# Recognition of a ChrR-like cupin domain by a nanobody

The target is a ChrR-like cupin domain-containing protein from an unclassified Paraburkholderia.

Target sequence: MLIKRQTETEWIEAGVPGVQNAILWGTKQGDGGHLTRFEANARAPRHSHVGAWEQIYVVQGHLKLGGIDIRTGDTVYSQGDDEHDAVAIEETIVLVTHHGGTQPGE

Starting nanobody, numbered sequentially along the chain: QVQLVESGGGLVQAGDSLTLSCAASGRTDDIFVMGWFRQHPGKEREFVASIASYRGMKYYADSVKGRFTISRDDVKNMVYLQMNSLKPEDTAVYYCAASTGVSLSSRPEKYDYWGQGTQVTVSS

The two are predicted to dock like this:
């Protein structure tokens, strides 16, 4: 059992302006979970999920994913090669869990 | 338990490119983050870049963003540093580092294993 305390969260620049990640857990097989924090109006370009499953849970805030509003408490599940831009309407934190295959270069 | 061996250092001219490699061997099952640090003469080690096994997430020091690229081969337990547009101020001993933790930290104390270093010298 692995426990990651909220006070241990380390925010690391994602390589995209106004976006940071904090890895919570992971395996060498590519499964894992991380938090993503968006400043208001930050944009994360499209994702590739070839052969993978991804769940996004909005911890707090408001994200526009492929033009669809996703708000605090909402869950998004996606699989296959779904690619959408994410735009934060306000400061937003999401929990991302990822299973299966991985595309390099996030 | 884990050994890290750097290679690819040398003498180059300003503006040149160079690729560093780091091979990890031993008990590598728990290694999750690998990275590069460098030490200029008379200075403390400074962070260069790190990469995680999870989704290939990467982190760069501001001084190397856009010029350096970190990558890894998890099958071979290798990490690479592609250094482009080299400047005299990039002259340093470059160290490979590895961690069992999940954080892409820039803090040297978060890394459990270290290589012996490889010299990179950039002449003007």

Nothing here was measured, and the structures and outcomes alike are computed predictions.

## CDR2 and CDR3 around the target's Ile23

The first variant, Y54L in CDR2, is computed to be strongly unfavorable. In the starting design, the binder's Tyr54 lies against the target's Ile23, Asp31, Gly32, Gly33, His34 and His98, and forms a hydrogen bond to His34. Glycines leave a strand's backbone exposed, which suits a flat ring. Leucine has neither a ring nor a hydrogen-bonding side chain, and the variant cannot be placed reliably on the target. The starting design remains the parent.

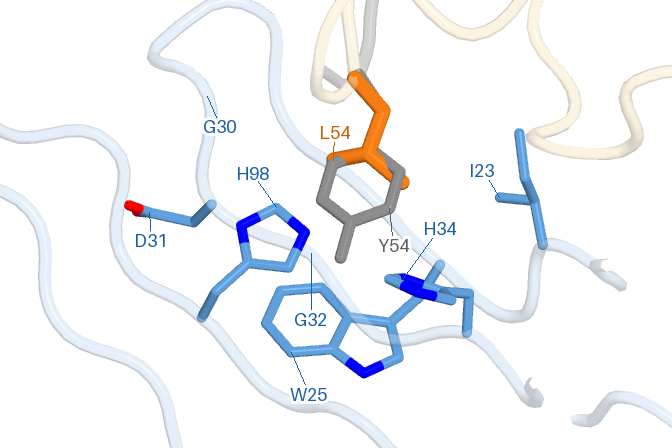
Y54L near the target's Ile23, Gly32, His34 and His98, with the old side chain in gray, the new one in orange and target residues in blue. In every panel, a dashed line is a polar contact in that particular model; some don't hold up in repeat predictions, and the text doesn't count them.

L104F, in CDR3, is also computed to be strongly unfavorable. The parent's Leu104 rests on the target's Ile12 and Ile23, an aliphatic side chain meeting two others. Phenylalanine is hydrophobic too, yet it yields no dependable binding geometry. A larger, more rigid ring may fit this patch poorly.

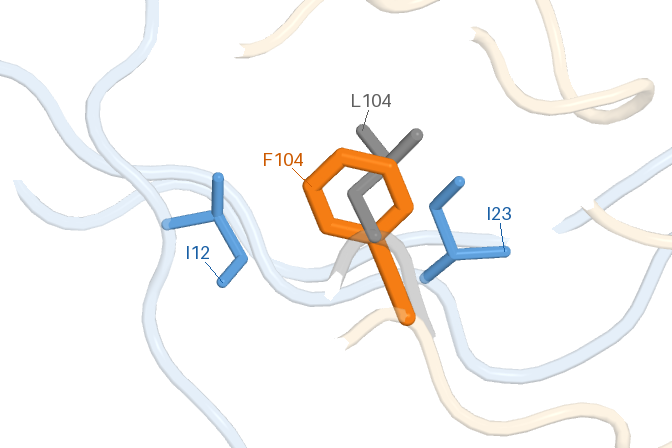
L104F laid onto the parent's pose, beside the target's Ile12 and Ile23.

The double change S103H/L104V is computed to be unfavorable. It replaces the binder's Ser103, which hydrogen-bonds to the target's Glu10, and shortens the side chain that reaches the target's Ile12 and Ile23. The variant's position on the target is uncertain. Histidine may be too bulky or valine too short, and the two effects cannot be separated.

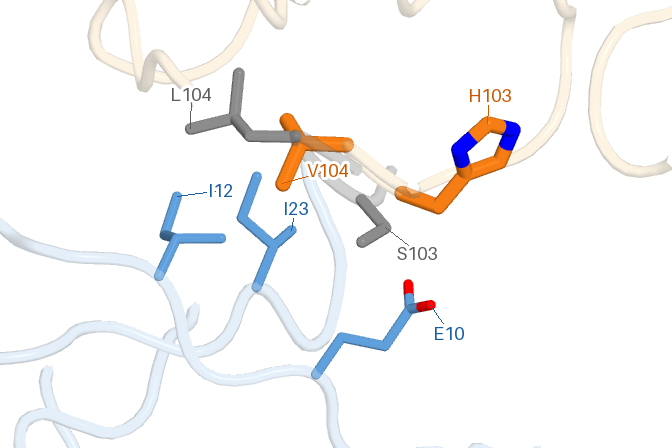
S103H/L104V with the target's Glu10, Ile12 and Ile23.

## The CDR1 and CDR2 side

For I31P/Y54F, the computed effect is strongly unfavorable. The binder's Ile31, in CDR1, only grazes the target's Lys28, but proline would restrict the loop's backbone. Phenylalanine keeps the ring at position 54 and drops the hydroxyl, the likely partner of the target's His34. No trustworthy complex emerges, and either change could be responsible.

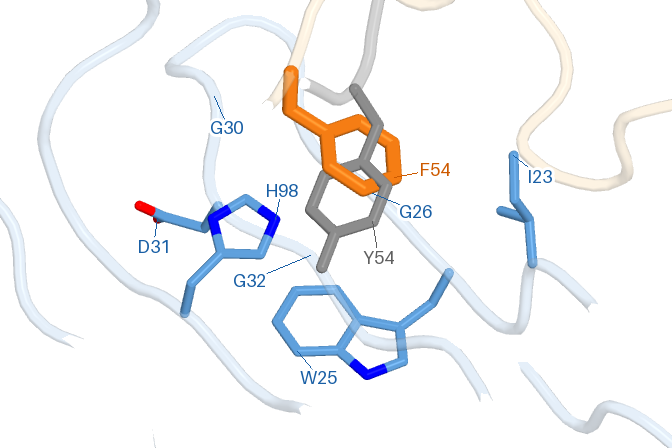
Y54F, from the I31P/Y54F variant, near the target's Ile23, Asp31, Gly32 and His98.

D29I/Y54F is likewise computed to be strongly unfavorable. The binder's Asp29 makes only glancing contact with the target's Lys28, though isoleucine removes a negative charge near that lysine. Again the binding mode is unresolved. The change shared by these two variants casts suspicion on the missing hydroxyl, but Y54F is not tested alone.

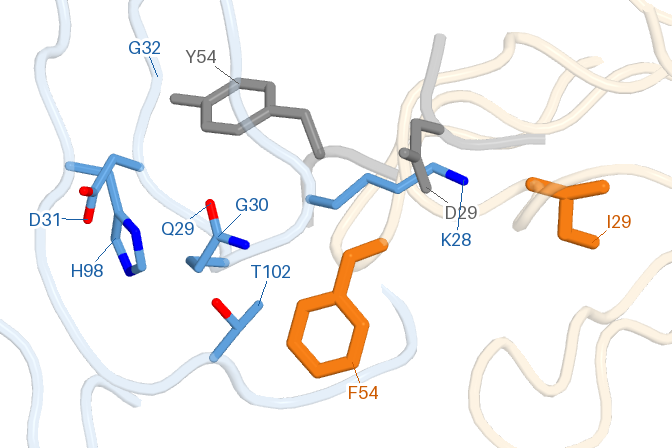
D29I/Y54F laid onto the parent's pose, near the target's Lys28, Asp31, Gly32 and His98.

The pair F32W/Y59F is computed to be unfavorable. In the parent, Phe32 of CDR1 sits against the target's Ile23 and Gly26, while Tyr59 of CDR2 covers the target's Ile12. Both positions stay aromatic, with one ring enlarged and the other stripped of its hydroxyl, yet the variant finds no well-defined placement. Aromatic character alone does not seem to be enough.

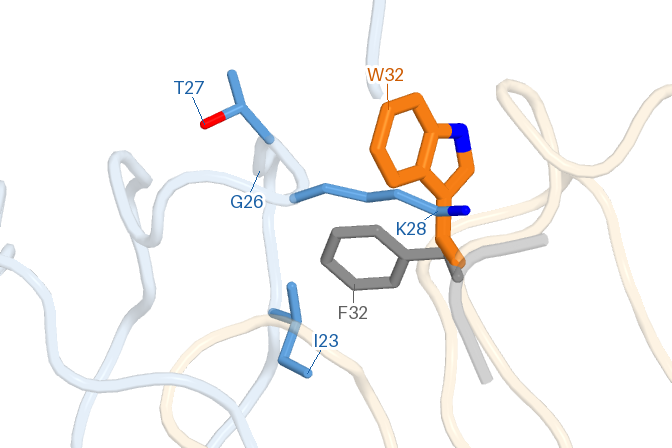
F32W, from the F32W/Y59F variant, beside the target's Ile23, Gly26, Thr27 and Lys28.

Y54I is computed to be strongly unfavorable. Like leucine, isoleucine cannot reproduce the tyrosine's broad, flat contact or its hydrogen bond to the target's His34, and the complex is again poorly defined. These two single changes suggest that a branched hydrophobic group is a poor substitute at this site.

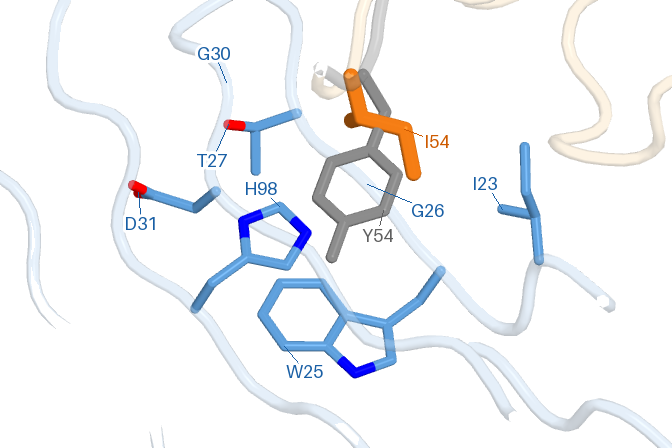
Y54I near the target's Ile23, Trp25, Asp31 and His98.

## The CDR3 edge

With S103R/S105N, the result is computed to be strongly unfavorable. Both of the parent's serines form hydrogen bonds to the target's Glu10. Arginine could in principle pair with that carboxylate, and asparagine could donate a hydrogen bond, but no reliable arrangement is found. Short side chains probably suit the spacing between this loop and the glutamate.

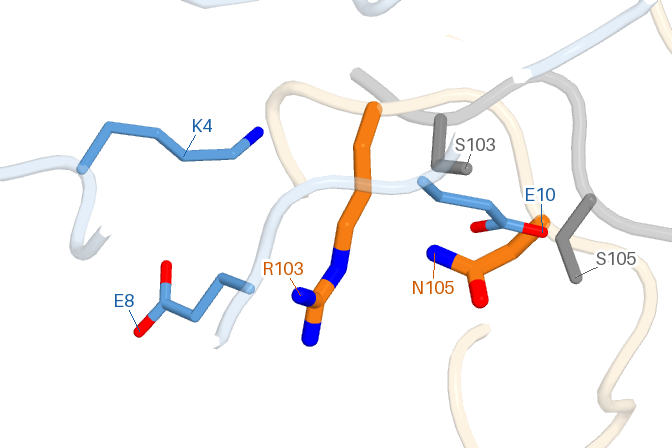
S103R/S105N with the target's Lys4, Glu8 and Glu10.

The single change V102F is computed to be favorable. The binder's Val102 reaches only the target's Ile23, whereas Phe102 keeps that contact and extends to Leu2, Leu24, Trp25 and Gly26. The ring appears to cover a largely nonpolar stretch of strand that valine leaves unused. This variant becomes the parent.

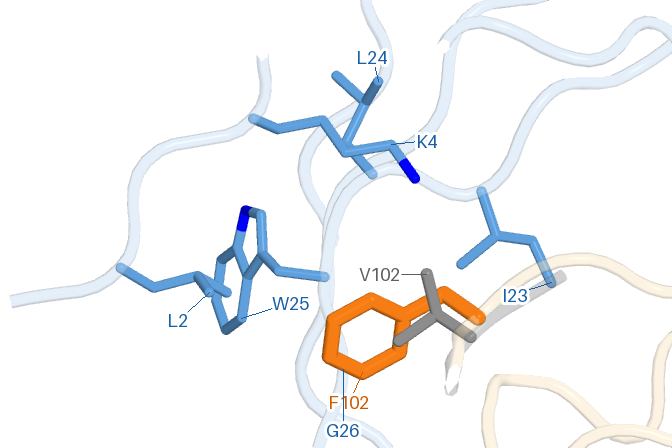
V102F against the target's Leu2, Ile23, Leu24, Trp25 and Gly26.

## Across the target's strands

T28Q/Y54G is computed to be roughly neutral. The backbone hydrogen bond from the binder's Thr28 to the target's Lys28 gives way to a faint contact, and Gly54 merely skims the target's Thr27, Lys28, Gly30 and Thr102. The binder's Arg55 leaves the target's His34, meets His49 and hydrogen-bonds to the backbone of Gly100, while the binder's Arg72 approaches the like-charged Lys28.

Losing the tyrosine is therefore tolerable in this setting. The new Arg55 contacts may compensate, or Phe102 may steady the complex, but neither explanation is isolated. The parent keeps Thr28 and Tyr54.

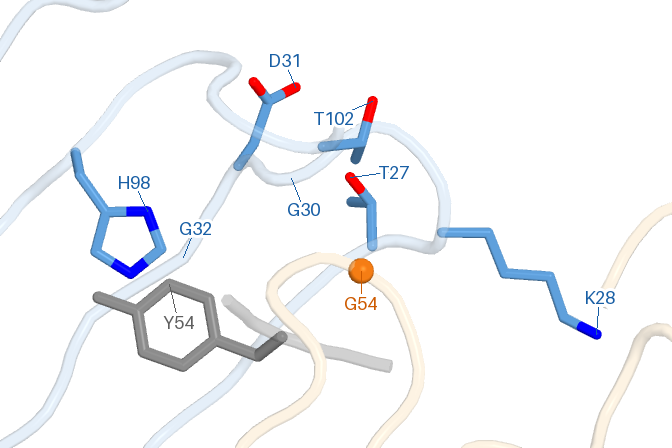
Y54G, from the T28Q/Y54G variant, near the target's Thr27, Lys28, Gly30 and Thr102.

Together, M57W/S106P are computed to be favorable. Trp57 in CDR2 meets the same target residues as the methionine in the parent, Asn21, Ile23 and His34, but with a broader, stiffer surface. Pro106 brushes the target's Glu10 and Ile12, where serine has no lasting contact, and may stiffen CDR3. The binder's Phe32 loses contact with the target's Ile23, and its Arg55 with His34. The gain cannot be assigned to either change alone, and both pass into the new parent.

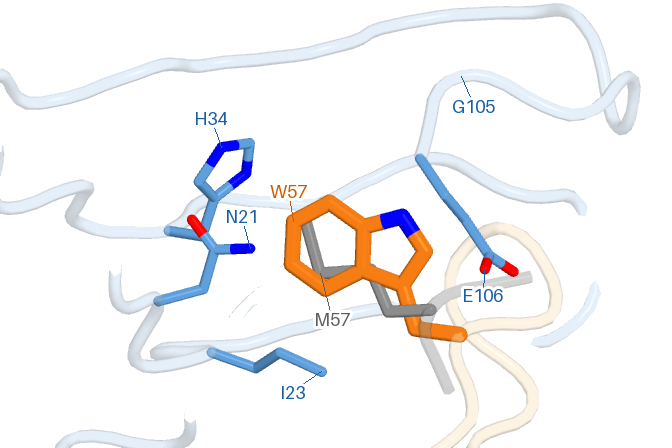
M57W, from the M57W/S106P variant, beside the target's Asn21, Ile23 and His34.

F102Y is computed to make essentially no difference. Tyrosine covers the same target residues as phenylalanine, Leu2 and the run from Ile23 to Gly26, and its hydroxyl gains no hydrogen bond. The ring seems to be what matters here. Phe102 stays in the parent.

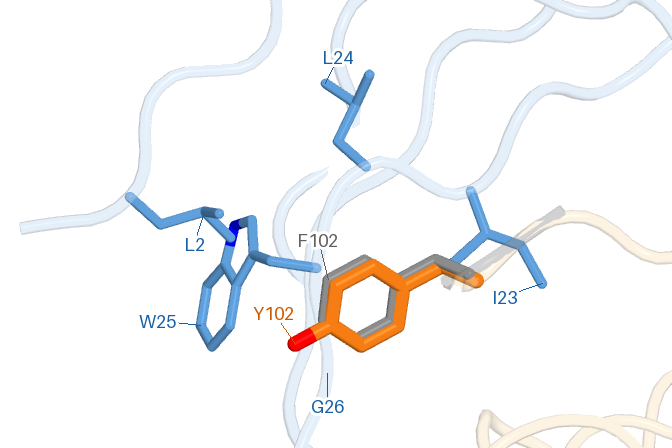
F102Y against the target's Leu2, Ile23, Leu24, Trp25 and Gly26.

## The center and rim of the contact surface

The change Y59L is computed to be strongly unfavorable. The binder's Tyr59 lies against the target's Ile12, which leucine scarcely reaches. Farther away, a backbone hydrogen bond between the binder's Ile31 and the target's Lys28 is lost, and the binder's Arg55 trades the target's His98 for His34. Tyrosine's reach toward Ile12 may thus help to seat the whole nanobody.

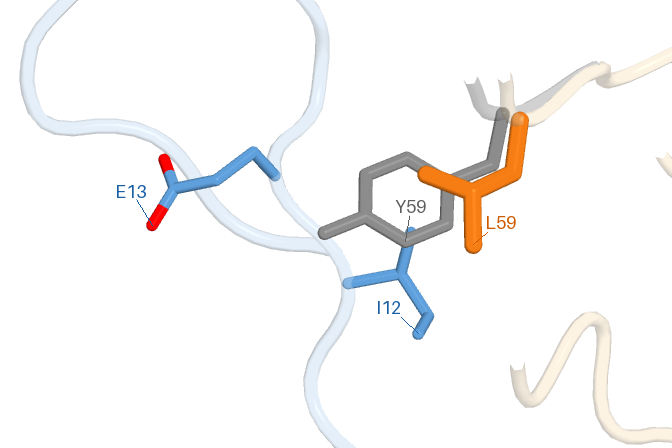
Y59L beside the target's Ile12 and Glu13.

D29L/K58Y is computed to be unfavorable. The binder's Leu29 touches the target's Lys28 as lightly as aspartate does, and position 58 has no persistent contact as either lysine or tyrosine. The binder's Ser53 loses its contact with Lys28, and its Arg72 moves near that lysine. A less suitable charge environment is possible, but the direct contacts of the changed residues do not explain the result.

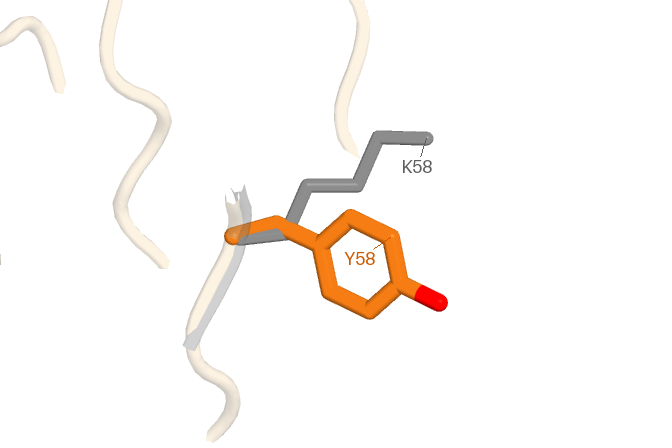
K58Y, from the D29L/K58Y variant, with no target residue close enough to be drawn.

For Y54V/Y59D, the outcome is computed to be strongly unfavorable. Valine removes the binder's ring from the target's Ile23, Asp31, Gly32 and His34, along with the hydrogen bond to His34. Aspartate puts a charge where Tyr59 covers the target's nonpolar Ile12. The variant has no credible docked structure, and either loss could account for that.

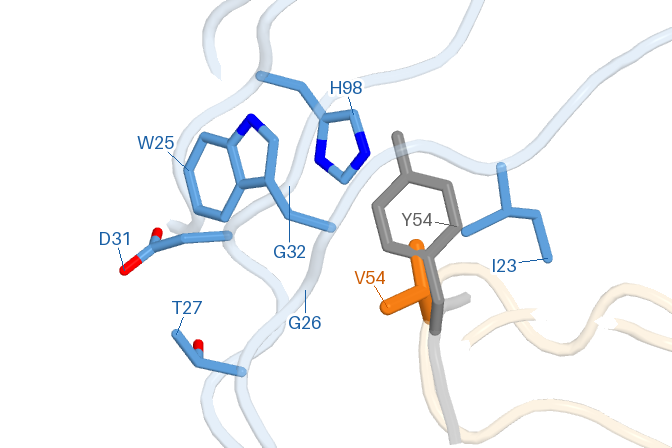
Y54V, from the Y54V/Y59D variant, near the target's Ile23, Asp31, Gly32 and His98.

The combination D29W/R55N is computed to be strongly unfavorable. The parent's Arg55 forms a salt bridge with the target's Glu54 and leans on His98. The shorter, uncharged asparagine loses the bridge and only grazes His98, while the binder's Trp29 remains at the fringe of the target's Lys28.

The nanobody also shifts. Its Tyr54 leaves the target's Asp31 and Gly32 for Gly26, its Phe32 moves from Gly26 to Lys28, and its Leu104 gains contact with Ile23. The missing salt bridge is a plausible cause, although the tryptophan may contribute.

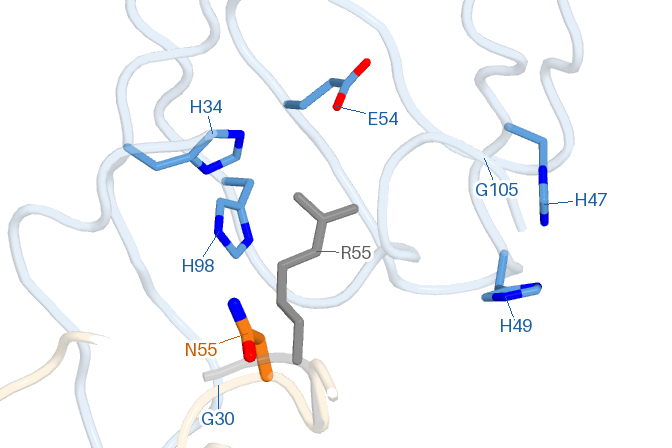
R55N, from the D29W/R55N variant, near the target's His34, Glu54 and His98.

Y54R/P106V is computed to be strongly unfavorable as well. Arginine puts a flexible, charged chain where the binder's tyrosine meets the target's Ile23, Gly32 and His34. Valine removes proline's constraint on CDR3 near the target's Glu10 and Ile12. With no settled geometry to inspect, the share of each change is unknown.

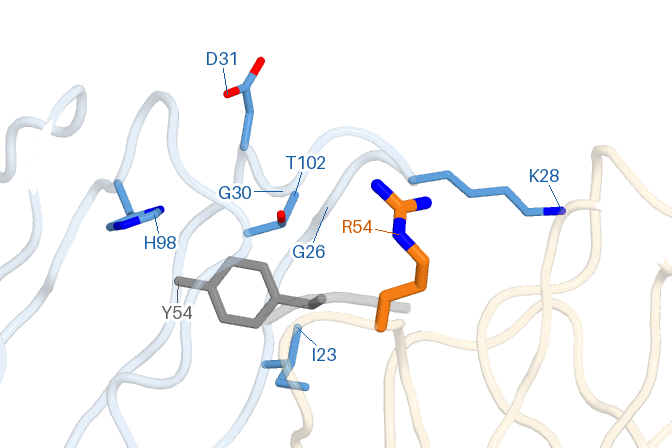
Y54R, from the Y54R/P106V variant, laid onto the parent's pose near the target's Ile23, Asp31 and His98.

On its own, S105R is computed to be strongly unfavorable. The binder's Arg105 lies along the target's Glu10 and Ile12 and hydrogen-bonds to the backbone of Trp11, but it loses serine's hydrogen bond to Glu10 and forms no salt bridge in its place. The binder's Ile31 also loses its backbone hydrogen bond to the target's Lys28, while Arg55 regains His34. The added contacts apparently do not repay the loss of a short, well-placed polar interaction.

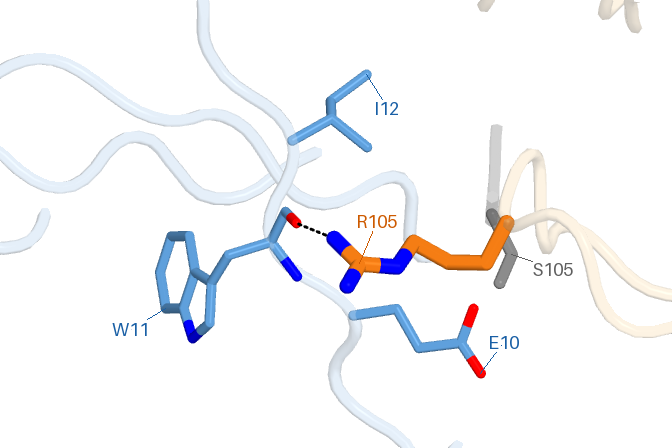
S105R with the target's Glu10, Trp11 and Ile12.

## Beside the target's Lys28

F32N/S53Y is computed to be favorable. The binder's Phe32 rests on the target's Gly26 and Thr27 in the parent, whereas Asn32 only skims Lys28. Tyr53 keeps serine's contact with Lys28, now offering a ring to the lysine's long side chain.

Nearby, the binder's Tyr54 gives up the target's Asp31 but gains Gly33 and a hydrogen bond to His98. Its Leu104 regains the target's Ile23, and its Thr28 loses the backbone hydrogen bond to Lys28. Moving the aromatic bulk from CDR1 to CDR2 may let Tyr54 settle better, though neither change is tested separately. Both are kept.

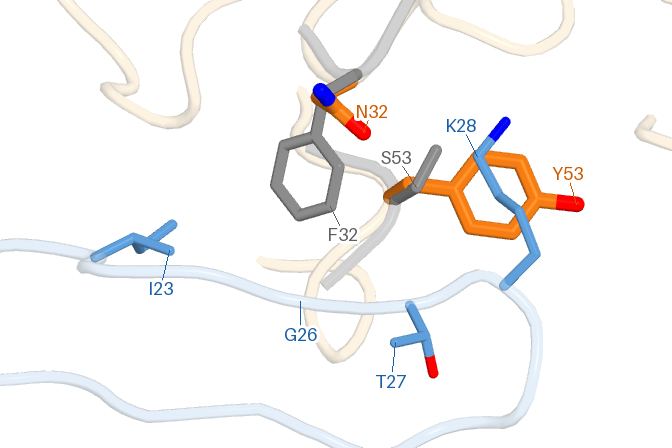
F32N/S53Y near the target's Ile23, Gly26, Thr27 and Lys28.

## What the target asks of a binder

The best design overall carries F32N/S53Y/M57W/V102F/S106P. It is computed to be far more favorable than the starting nanobody, and its interface is predicted with confidence.

Final sequence: QVQLVESGGGLVQAGDSLTLSCAASGRTDDINVMGWFRQHPGKEREFVASIAYYRGWKYYADSVKGRFTISRDDVKNMVYLQMNSLKPEDTAVYYCAASTGFSLSPRPEKYDYWGQGTQVTVSS

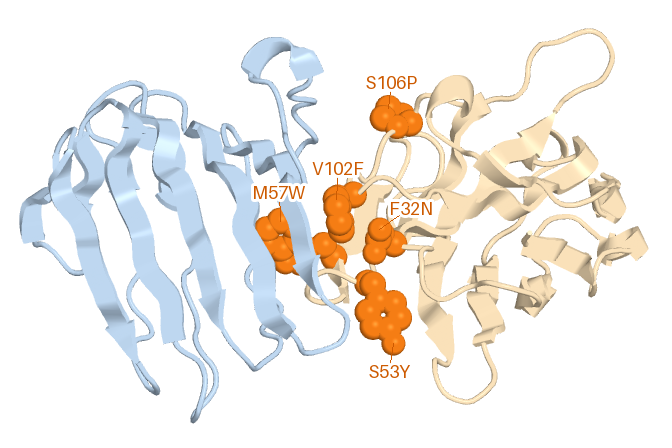
The whole final complex, with the target in pale blue, the binder in pale orange and the side chains that differ from the start as orange spheres.

The predictions favor a binder that surrounds the target's Ile23 with aromatic and aliphatic side chains. The clearest single gain comes from a ring at binder position 102, where phenylalanine and tyrosine serve about equally over the target's Leu2 and Ile23 to Gly26. Tyrosine is favored at binder position 54, lying across the target's Gly32 and Gly33 and hydrogen-bonding to His34 and His98, although glycine is tolerated in one combination. The binder's Leu104 and Tyr59 cover the target's Ile12. Trp57 with Pro106, and Asn32 with Tyr53, are supported only as pairs.

Around this core, the predictions favor keeping specific polar partners. The binder's Ser103 and Ser105 hydrogen-bond to the target's Glu10, its Arg55 pairs with the target's Glu54, and its Ile31 makes a backbone hydrogen bond to the target's Lys28, beside Tyr53.

They argue against branched aliphatic residues at binder position 54, leucine at 59, phenylalanine at 104 and long side chains in place of the serines facing Glu10. Hydrophobic replacements for the binder's Asp29, tried only in combination, bring no predicted benefit. Added bulk is best placed where it can lie against the target's strands while leaving the polar contacts intact.